The binder covers a mixed surface on the target, a lipocalin-like domain-containing protein from Rhodospirillales. Mostly built from loops, it offers leucines, aromatic rings and a methionine alongside several acidic side chains.

Target sequence: MTGKAHPMLGKWQITSMDLWDGAFIDLLGPGYIRFDADGGGEFAFGAVQGGLDCGFASHSIDFTWEGSDEMDPARCDDDAQLEEDGTITGEIRSHRGDEASFTTRRW

Starting 94-residue minibinder: SLFNVDLKEFEKLLRYAMYLLREVAERFDAEEFKRKFPTIVKYVRDRSLRIARKQAKPGATEKDIRRYANKKADEIIPIIKPFGAILLAELENN

In silico complex, binder last:
């Protein structure tokens, strides 16, 4: 291990999702996901927001999130991976079965 | 009927749409509010369709699902439009 920071750390702009258009993603400000070195993080898009608890692999992150979805408490397990083109893709799932894939770029 | 009807989900959608309008009005000026209002209307239609698909029984066709969803959205949208107009007028008076 060289001591290098994980390549997915930092703030990433959510550029697309399969369930929501860009206008909704950015309704209350630019949609984003942020992964922190201490294993924390957060995301926000539309009116959905969550705090993260991350487990790191070399080019992917498994995370749980807790927060709100349509004013309800929400919690789920999800994942993200670093693509060869330097973007992050992943999914944000509701435990009731809604799944939204997302694509990002560096902020 | 073709649907397992639960009106609570649509009532929640109405309250949530009004919440979104307030959030936009609190954060943005009148010009941006006008630009974002159609996004909230579209969200109401898109969410109504997902609720309708969830409530549909096995015999419901895509046409049935879309008709039911649009009927529900058409009940919600006339409520949120006057509310949005009030918020916009308040923004324009500052």
């Amino acid at each position: 291990m060289t001591g290098k920071a994980h390549p997915m750390l930092g703030k990433w702009q959510i550029t697309s999702m399969d369930l929501w258009d860009g206008a909704f993603i950015d309704l209350l400000g630019p949609g984003y996901i942020r992964f922190d070195a201490d294993g924390g993080g957060e995301f926000a898009f539309g009116a959905v927001q969550g705090g993260l608890d991350c487990g790191f692999a070399s080019h992917s992150i498994d995370f749980t999130w807790e927060g709100s979805d349509e004013m309800d408490p929400a919690r789920c397990d999800d994942d993200a991976q670093l693509e060869e083109d330097g973007t992050i893709t992943g999914e944000i799932r509701s435990h009731r079965g809604d799944e939204a894939s997302f694509t990002t770029r560096r902020w | 009927s073709l649907f397992n009807v639960d009106l609570k989900e649509f009532e929640k959608l109405l309250r949530y749409a009004m919440y979104l309008l307030r959030e936009v009005a609190e954060r943005f000026d009148a010009e941006e509010f006008k630009r974002k209002f159609p996004t909230i209307v579209k969200y109401v239609r898109d969410r109504s369709l997902r609720i309708a698909r969830k409530q549909a029984k096995p015999g419901a066709t895509e046409k049935d699902i879309r008709r039911y969803a649009n009927k529900k959205a058409d009940e919600i949208i006339p409520i949120i439009k006057p509310f949005g107009a009030i918020l916009l007028a308040e923004l324009e008076n500052n």

All structures and binding effects here are computed, not measured. Each candidate is compared with the template, the best design so far, and its replacements carry forward only if it becomes the new template. Replaced residues belong to the binder, and their contact partners to the target.

## Candidate 1

Problem: Thr39 in helix 2 rests against target Ala23, Phe24 and Leu27; Ile79 in helix 3 has no lasting target contact. What is the likely effect of T39V with I79E?

Solution: A predicted gain in binding, making this the template. Val39 keeps the same partners, and Glu79 stays off the interface. A methyl probably suits this nonpolar patch better than a hydroxyl, though neither replacement is tested alone.

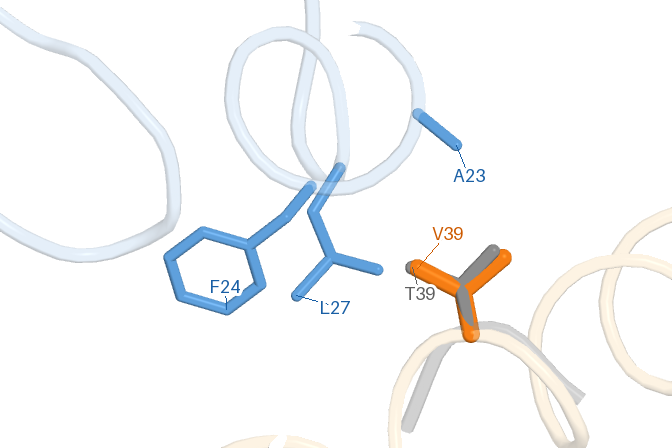
T39V is shown with the old side chain gray, the new one orange, and target Ala23, Phe24 and Leu27 blue. Throughout, dashed lines are the polar contacts of just the one model drawn; the discussion ignores those that don't recur across predictions.

## Candidate 2

Problem: Lys36 in helix 2 touches target Leu27 and hydrogen-bonds to its backbone. True or false: K36Y strengthens binding.

Solution: False; predicted binding is far weaker. No reliable bound arrangement emerges, perhaps because a rigid ring cannot reproduce lysine's flexible reach.

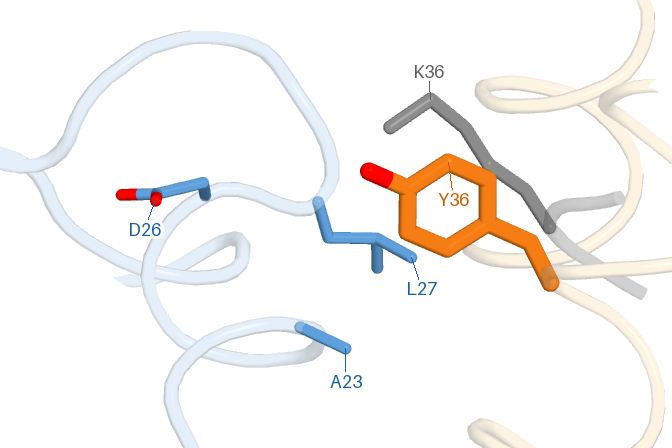
K36Y appears with target Ala23, Asp26 and Leu27.

## Candidate 3

Problem: Glu23 in helix 1 touches target Leu28; Arg47 in helix 2 forms salt bridges with Glu70 and Asp98. Is E23D with R47M enhancing, neutral or detrimental?

Solution: Detrimental to predicted affinity. Asp23 retains Leu28, and Met47 meets target Trp20 but cannot pair with the acids. Losing those bridges plausibly outweighs contacts gained elsewhere.

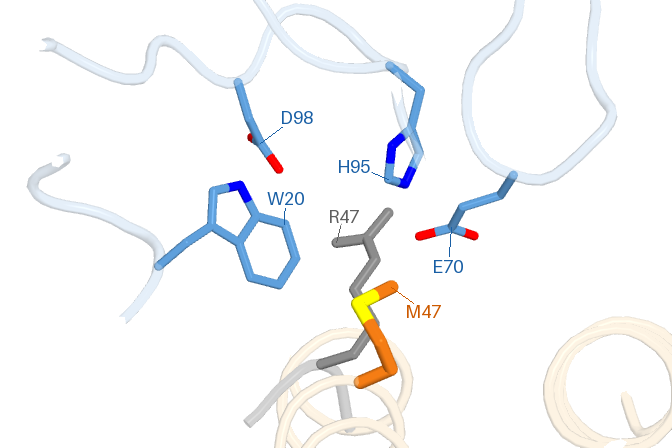
R47M appears with target Trp20, Glu70 and Asp98.

## Candidate 4

Problem: Val39 covers target Ala23, Phe24 and Leu27; Arg50 in helix 2 touches Leu19 and pairs with Asp98. Does V39I with R50Y improve binding?

Solution: No, predicted binding stays about the same. Both positions keep their partners, with Tyr50 hydrogen-bonding to Asp98, which may offset the lost salt bridge.

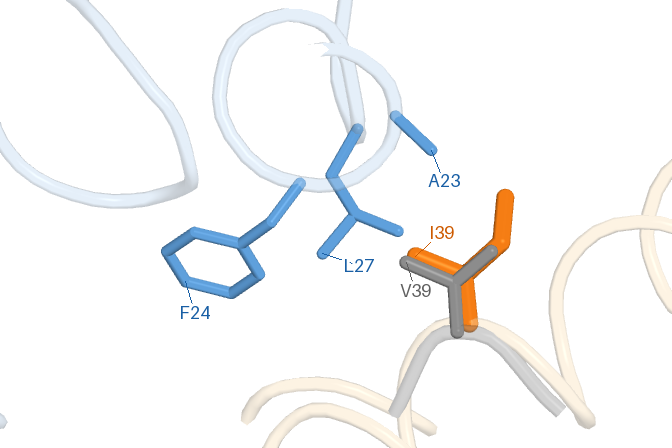
V39I appears with target Ala23, Phe24 and Leu27.

## Candidate 5

Problem: Phe28, in a binder loop, touches target Leu28, Ile40 in helix 2 meets Leu27, and Arg50 pairs with Asp98. Does combining F28Y, I40L and R50E gain or lose affinity?

Solution: It loses heavily in the prediction. Tyr28 hydrogen-bonds to the backbone of target Leu27 and Gly29, but Leu40 loses contact and Glu50 faces the like-charged Asp98. Binder Lys36 also loses its backbone bond. Repulsion and poorer packing may both contribute.

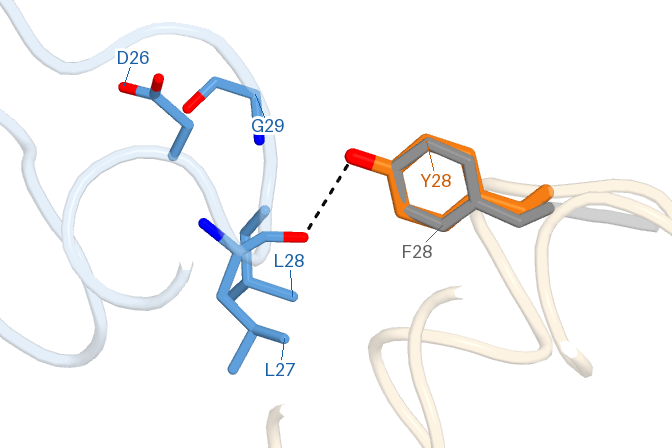
F28Y appears with target Leu27, Leu28 and Gly29.

## Candidate 6

Problem: Lys36 lies against target Leu27 and bonds to its backbone. What is the likely effect of K36H?

Solution: A large loss in predicted binding. His36 keeps both interactions, so these contacts do not explain it. Lysine's charge or length may matter.

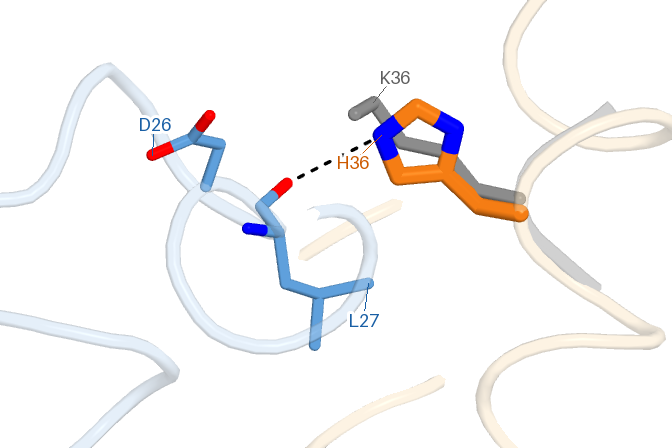
K36H appears with target Asp26 and Leu27.

## Candidate 7

Problem: Glu23 touches target Leu28, and Arg47 bridges Glu70 and Asp98. True or false: E23Y with R47H strengthens binding.

Solution: False; modelled binding is much weaker. Tyr23 retains Leu28, while His47 hydrogen-bonds to Glu70 but forms neither salt bridge. Shorter and mostly uncharged, histidine probably serves these acids poorly.

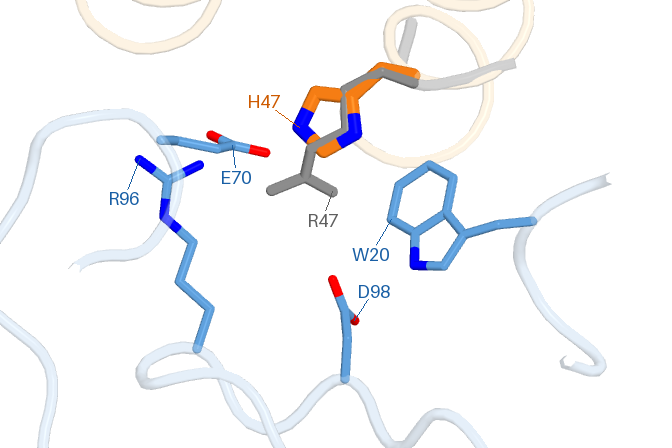
R47H appears with target Trp20, Glu70 and Asp98.

## Candidate 8

Problem: Along helix 1, Lys12 touches target Glu70 and pairs with Asp72, Tyr19 meets Met71, and Glu23 meets Leu28. Classify K12R, Y19F and E23Q together: enhancing, neutral or detrimental?

Solution: Enhancing for predicted affinity, and this becomes the template. Arg12 bridges both acids and bonds to Glu70's backbone, despite approaching the target's positive Arg96. Phe19 and Gln23 keep their partners. Extra bonding, a less polar ring or less negative charge could each help.

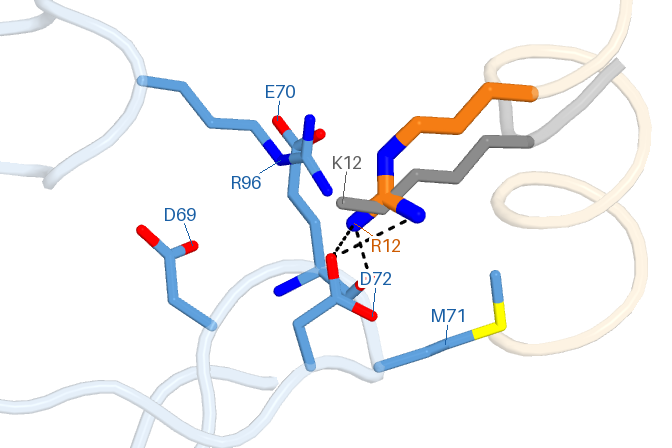
K12R appears with target Glu70, Asp72 and Arg96.

## Candidate 9

Problem: Phe19 rests on target Met71; Lys42 in helix 2 pairs with Asp21. Does F19M with K42P improve binding?

Solution: No, it is predicted to bind far worse. Neither new residue keeps a lasting contact. Proline removes the salt bridge and, lacking a backbone amide hydrogen, may also distort the helix.

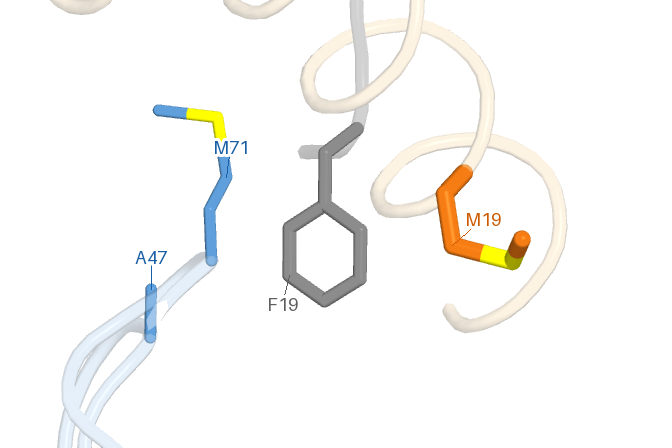
F19M appears with target Ala47 and Met71.

## Candidate 10

Problem: In helix 1, Arg15 grazes target Met71, Phe19 lies against it, and Val24 touches Leu27. Does combining R15K, F19L and V24A gain or lose affinity?

Solution: It loses much of its computed affinity. Lys15 and Leu19 preserve their contacts, but Ala24 leaves Leu27 and only brushes Leu28. Reduced nonpolar coverage is a plausible cause.

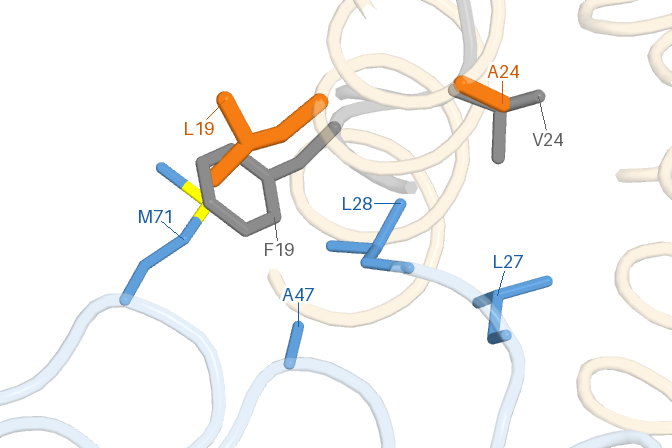
F19L and V24A appear with target Leu27, Leu28 and Met71.

## Candidate 11

Problem: Lys36 bonds to the backbone of target Asp26 and Leu27; Val39 covers Ala23, Phe24 and Leu27. What is the likely effect of K36V with V39D?

Solution: A large predicted loss, with no dependable placement of the binder. Valine's side chain cannot donate hydrogen bonds, and burying aspartate against nonpolar residues is probably costly.

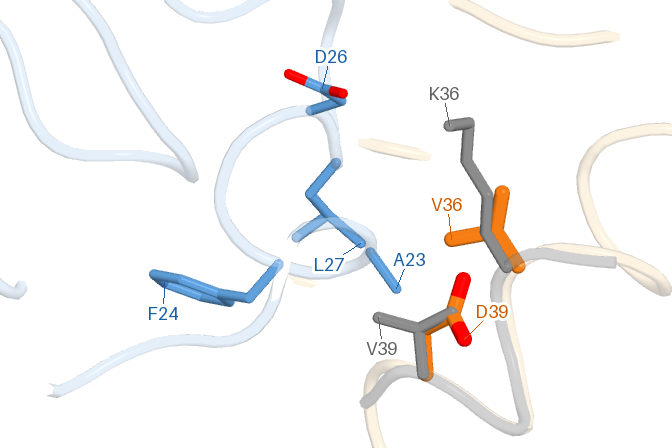
V39D and K36V appear with target Ala23, Phe24, Asp26 and Leu27.

## Candidate 12

Problem: Arg12 bridges target Glu70 and Asp72, Gln23 touches Leu28, and Arg50 pairs with Asp98. True or false: combining R12H, Q23W and R50Y strengthens binding.

Solution: False; predicted binding weakens. His12 bonds to Glu70's backbone, Trp23 adds target Ala47, and Tyr50 hydrogen-bonds to Asp98. These may not repay the salt bridges lost at positions 12 and 50.

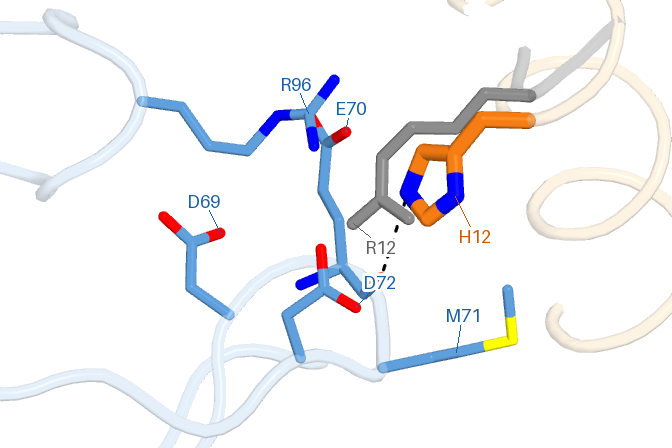
R12H appears with target Glu70, Asp72 and Arg96.

## Candidate 13

Problem: Val24 touches target Leu27; Arg50 contacts Leu19 and Asp98. Is V24F with R50N enhancing, neutral or detrimental?

Solution: Strongly detrimental to predicted binding, leaving the complex's geometry uncertain. Phenylalanine may crowd Leu27, while asparagine gives up arginine's reach and charge.

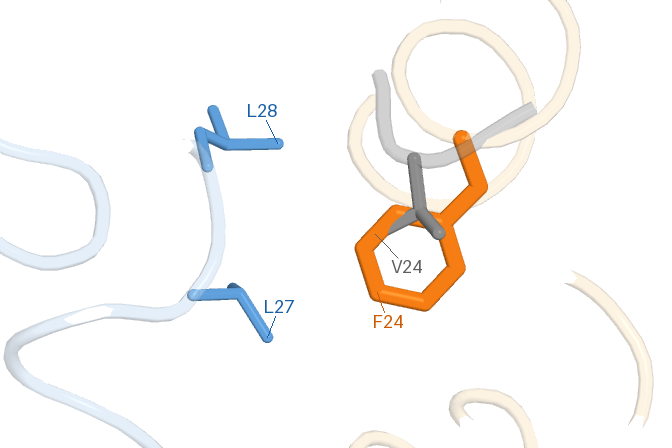
V24F appears with target Leu27 and Leu28.

## Candidate 14

Problem: In helix 1, Arg15 grazes target Met71, Tyr16 touches Glu70 and Met71, and Leu20 meets Leu27. Do R15Y, Y16T and L20W together improve binding?

Solution: No, modelled binding falls sharply. Tyr15 still grazes Met71, Thr16 keeps only Glu70, and the binder's new Trp20 adds target Ala47 and Glu70. The contacts offer no clear explanation, though tryptophan may be too bulky.

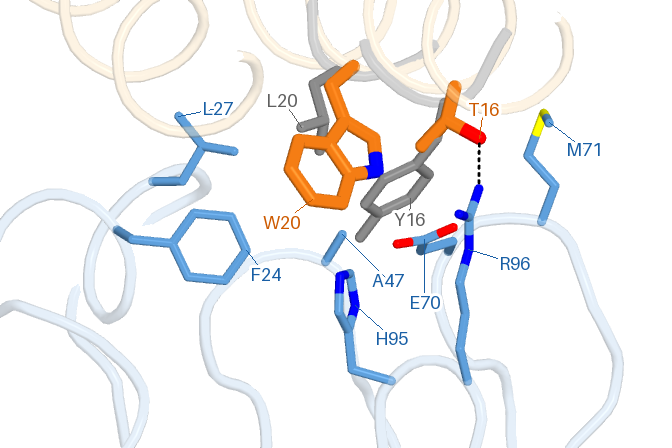
L20W and Y16T appear with target Leu27, Ala47, Glu70 and Met71.

## Candidate 15

Problem: Tyr16 lies against target Glu70 and Met71. Does Y16V gain or lose affinity?

Solution: It gains predicted affinity and becomes the template. Val16 touches only Glu70, while binder Arg47 gains contact with target Trp20. A smaller nonpolar side chain may let the surfaces settle together better.

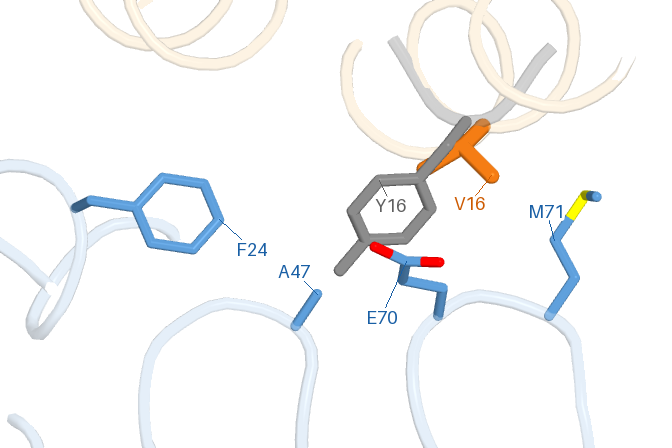
Y16V appears with target Phe24, Ala47, Glu70 and Met71.

## Candidate 16

Problem: Arg12 bridges target Glu70 and Asp72 beside Arg96. What is the likely effect of R12K?

Solution: No real change in predicted binding. Lys12 keeps only the Asp72 bridge, suggesting that positive charge suffices and that candidate 8's gain need not come from arginine.

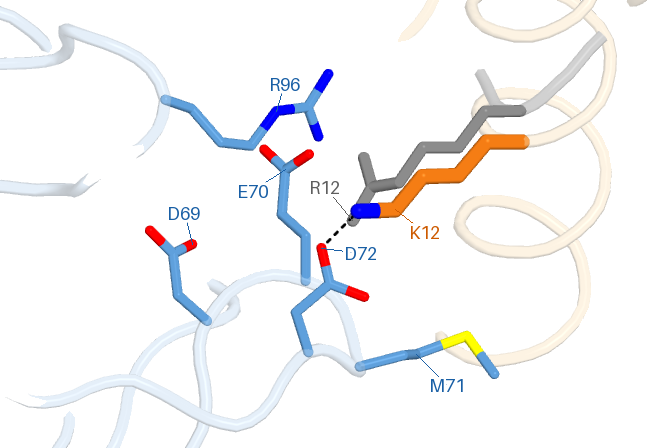
R12K appears with target Glu70, Asp72 and Arg96.

## Candidate 17

Problem: Phe19 rests on target Met71. True or false: F19L strengthens binding.

Solution: False; computed binding is essentially unchanged. Leu19 still meets Met71, so a ring seems unnecessary. This points toward V24A or R15K in candidate 10's loss, although the templates differ.

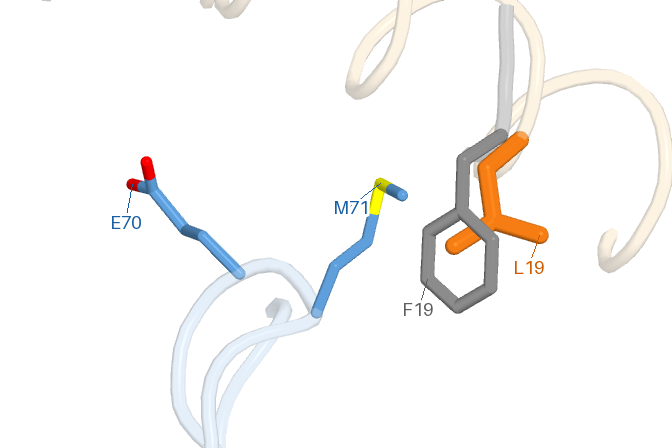
F19L appears with target Glu70 and Met71.

## The resulting design

Candidate 15 is the overall best, carrying K12R, Y16V, Y19F, E23Q, T39V and I79E. Its interface is confidently modelled, and it is predicted to bind far better than the start.

Final sequence: SLFNVDLKEFERLLRVAMFLLRQVAERFDAEEFKRKFPVIVKYVRDRSLRIARKQAKPGATEKDIRRYANKKADEIIPEIKPFGAILLAELENN

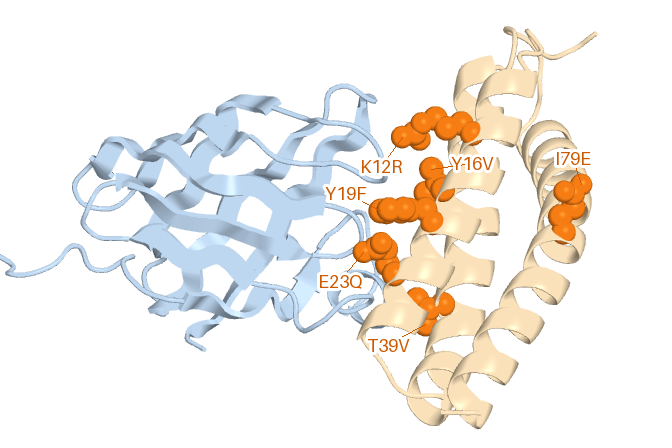
The final complex shows the target in pale blue and the binder in pale orange, with side chains that differ from the start as orange spheres.

The predictions favor a closely fitted nonpolar center. Binder Leu20, Val24, Val39 and Ile40 surround target Leu27, while binder Gln23, Arg27 and Phe28 cover target Leu28. Position 39 accepts valine or isoleucine, position 19 takes phenylalanine or leucine against target Met71, and position 16 prefers valine to tyrosine. Binder Tyr43, never varied, lies against target Trp20 and Phe24 and hydrogen-bonds to Glu70.

Around this center, they favor long, positive side chains: Lys36 for the backbone of target Asp26 and Leu27, Arg47 for Glu70 and Asp98, Lys42 for Asp21, and arginine or lysine at position 12 for Asp72. Binder Arg50 also pairs with Asp98, though tyrosine appears tolerable there.

The clearest thing to avoid is replacing Lys36. Combined replacements also argue, less directly, against acids at positions 39 and 50, losing the charge at 12 or 47, proline in helix 2, extra bulk at 20, and either shrinking or enlarging Val24.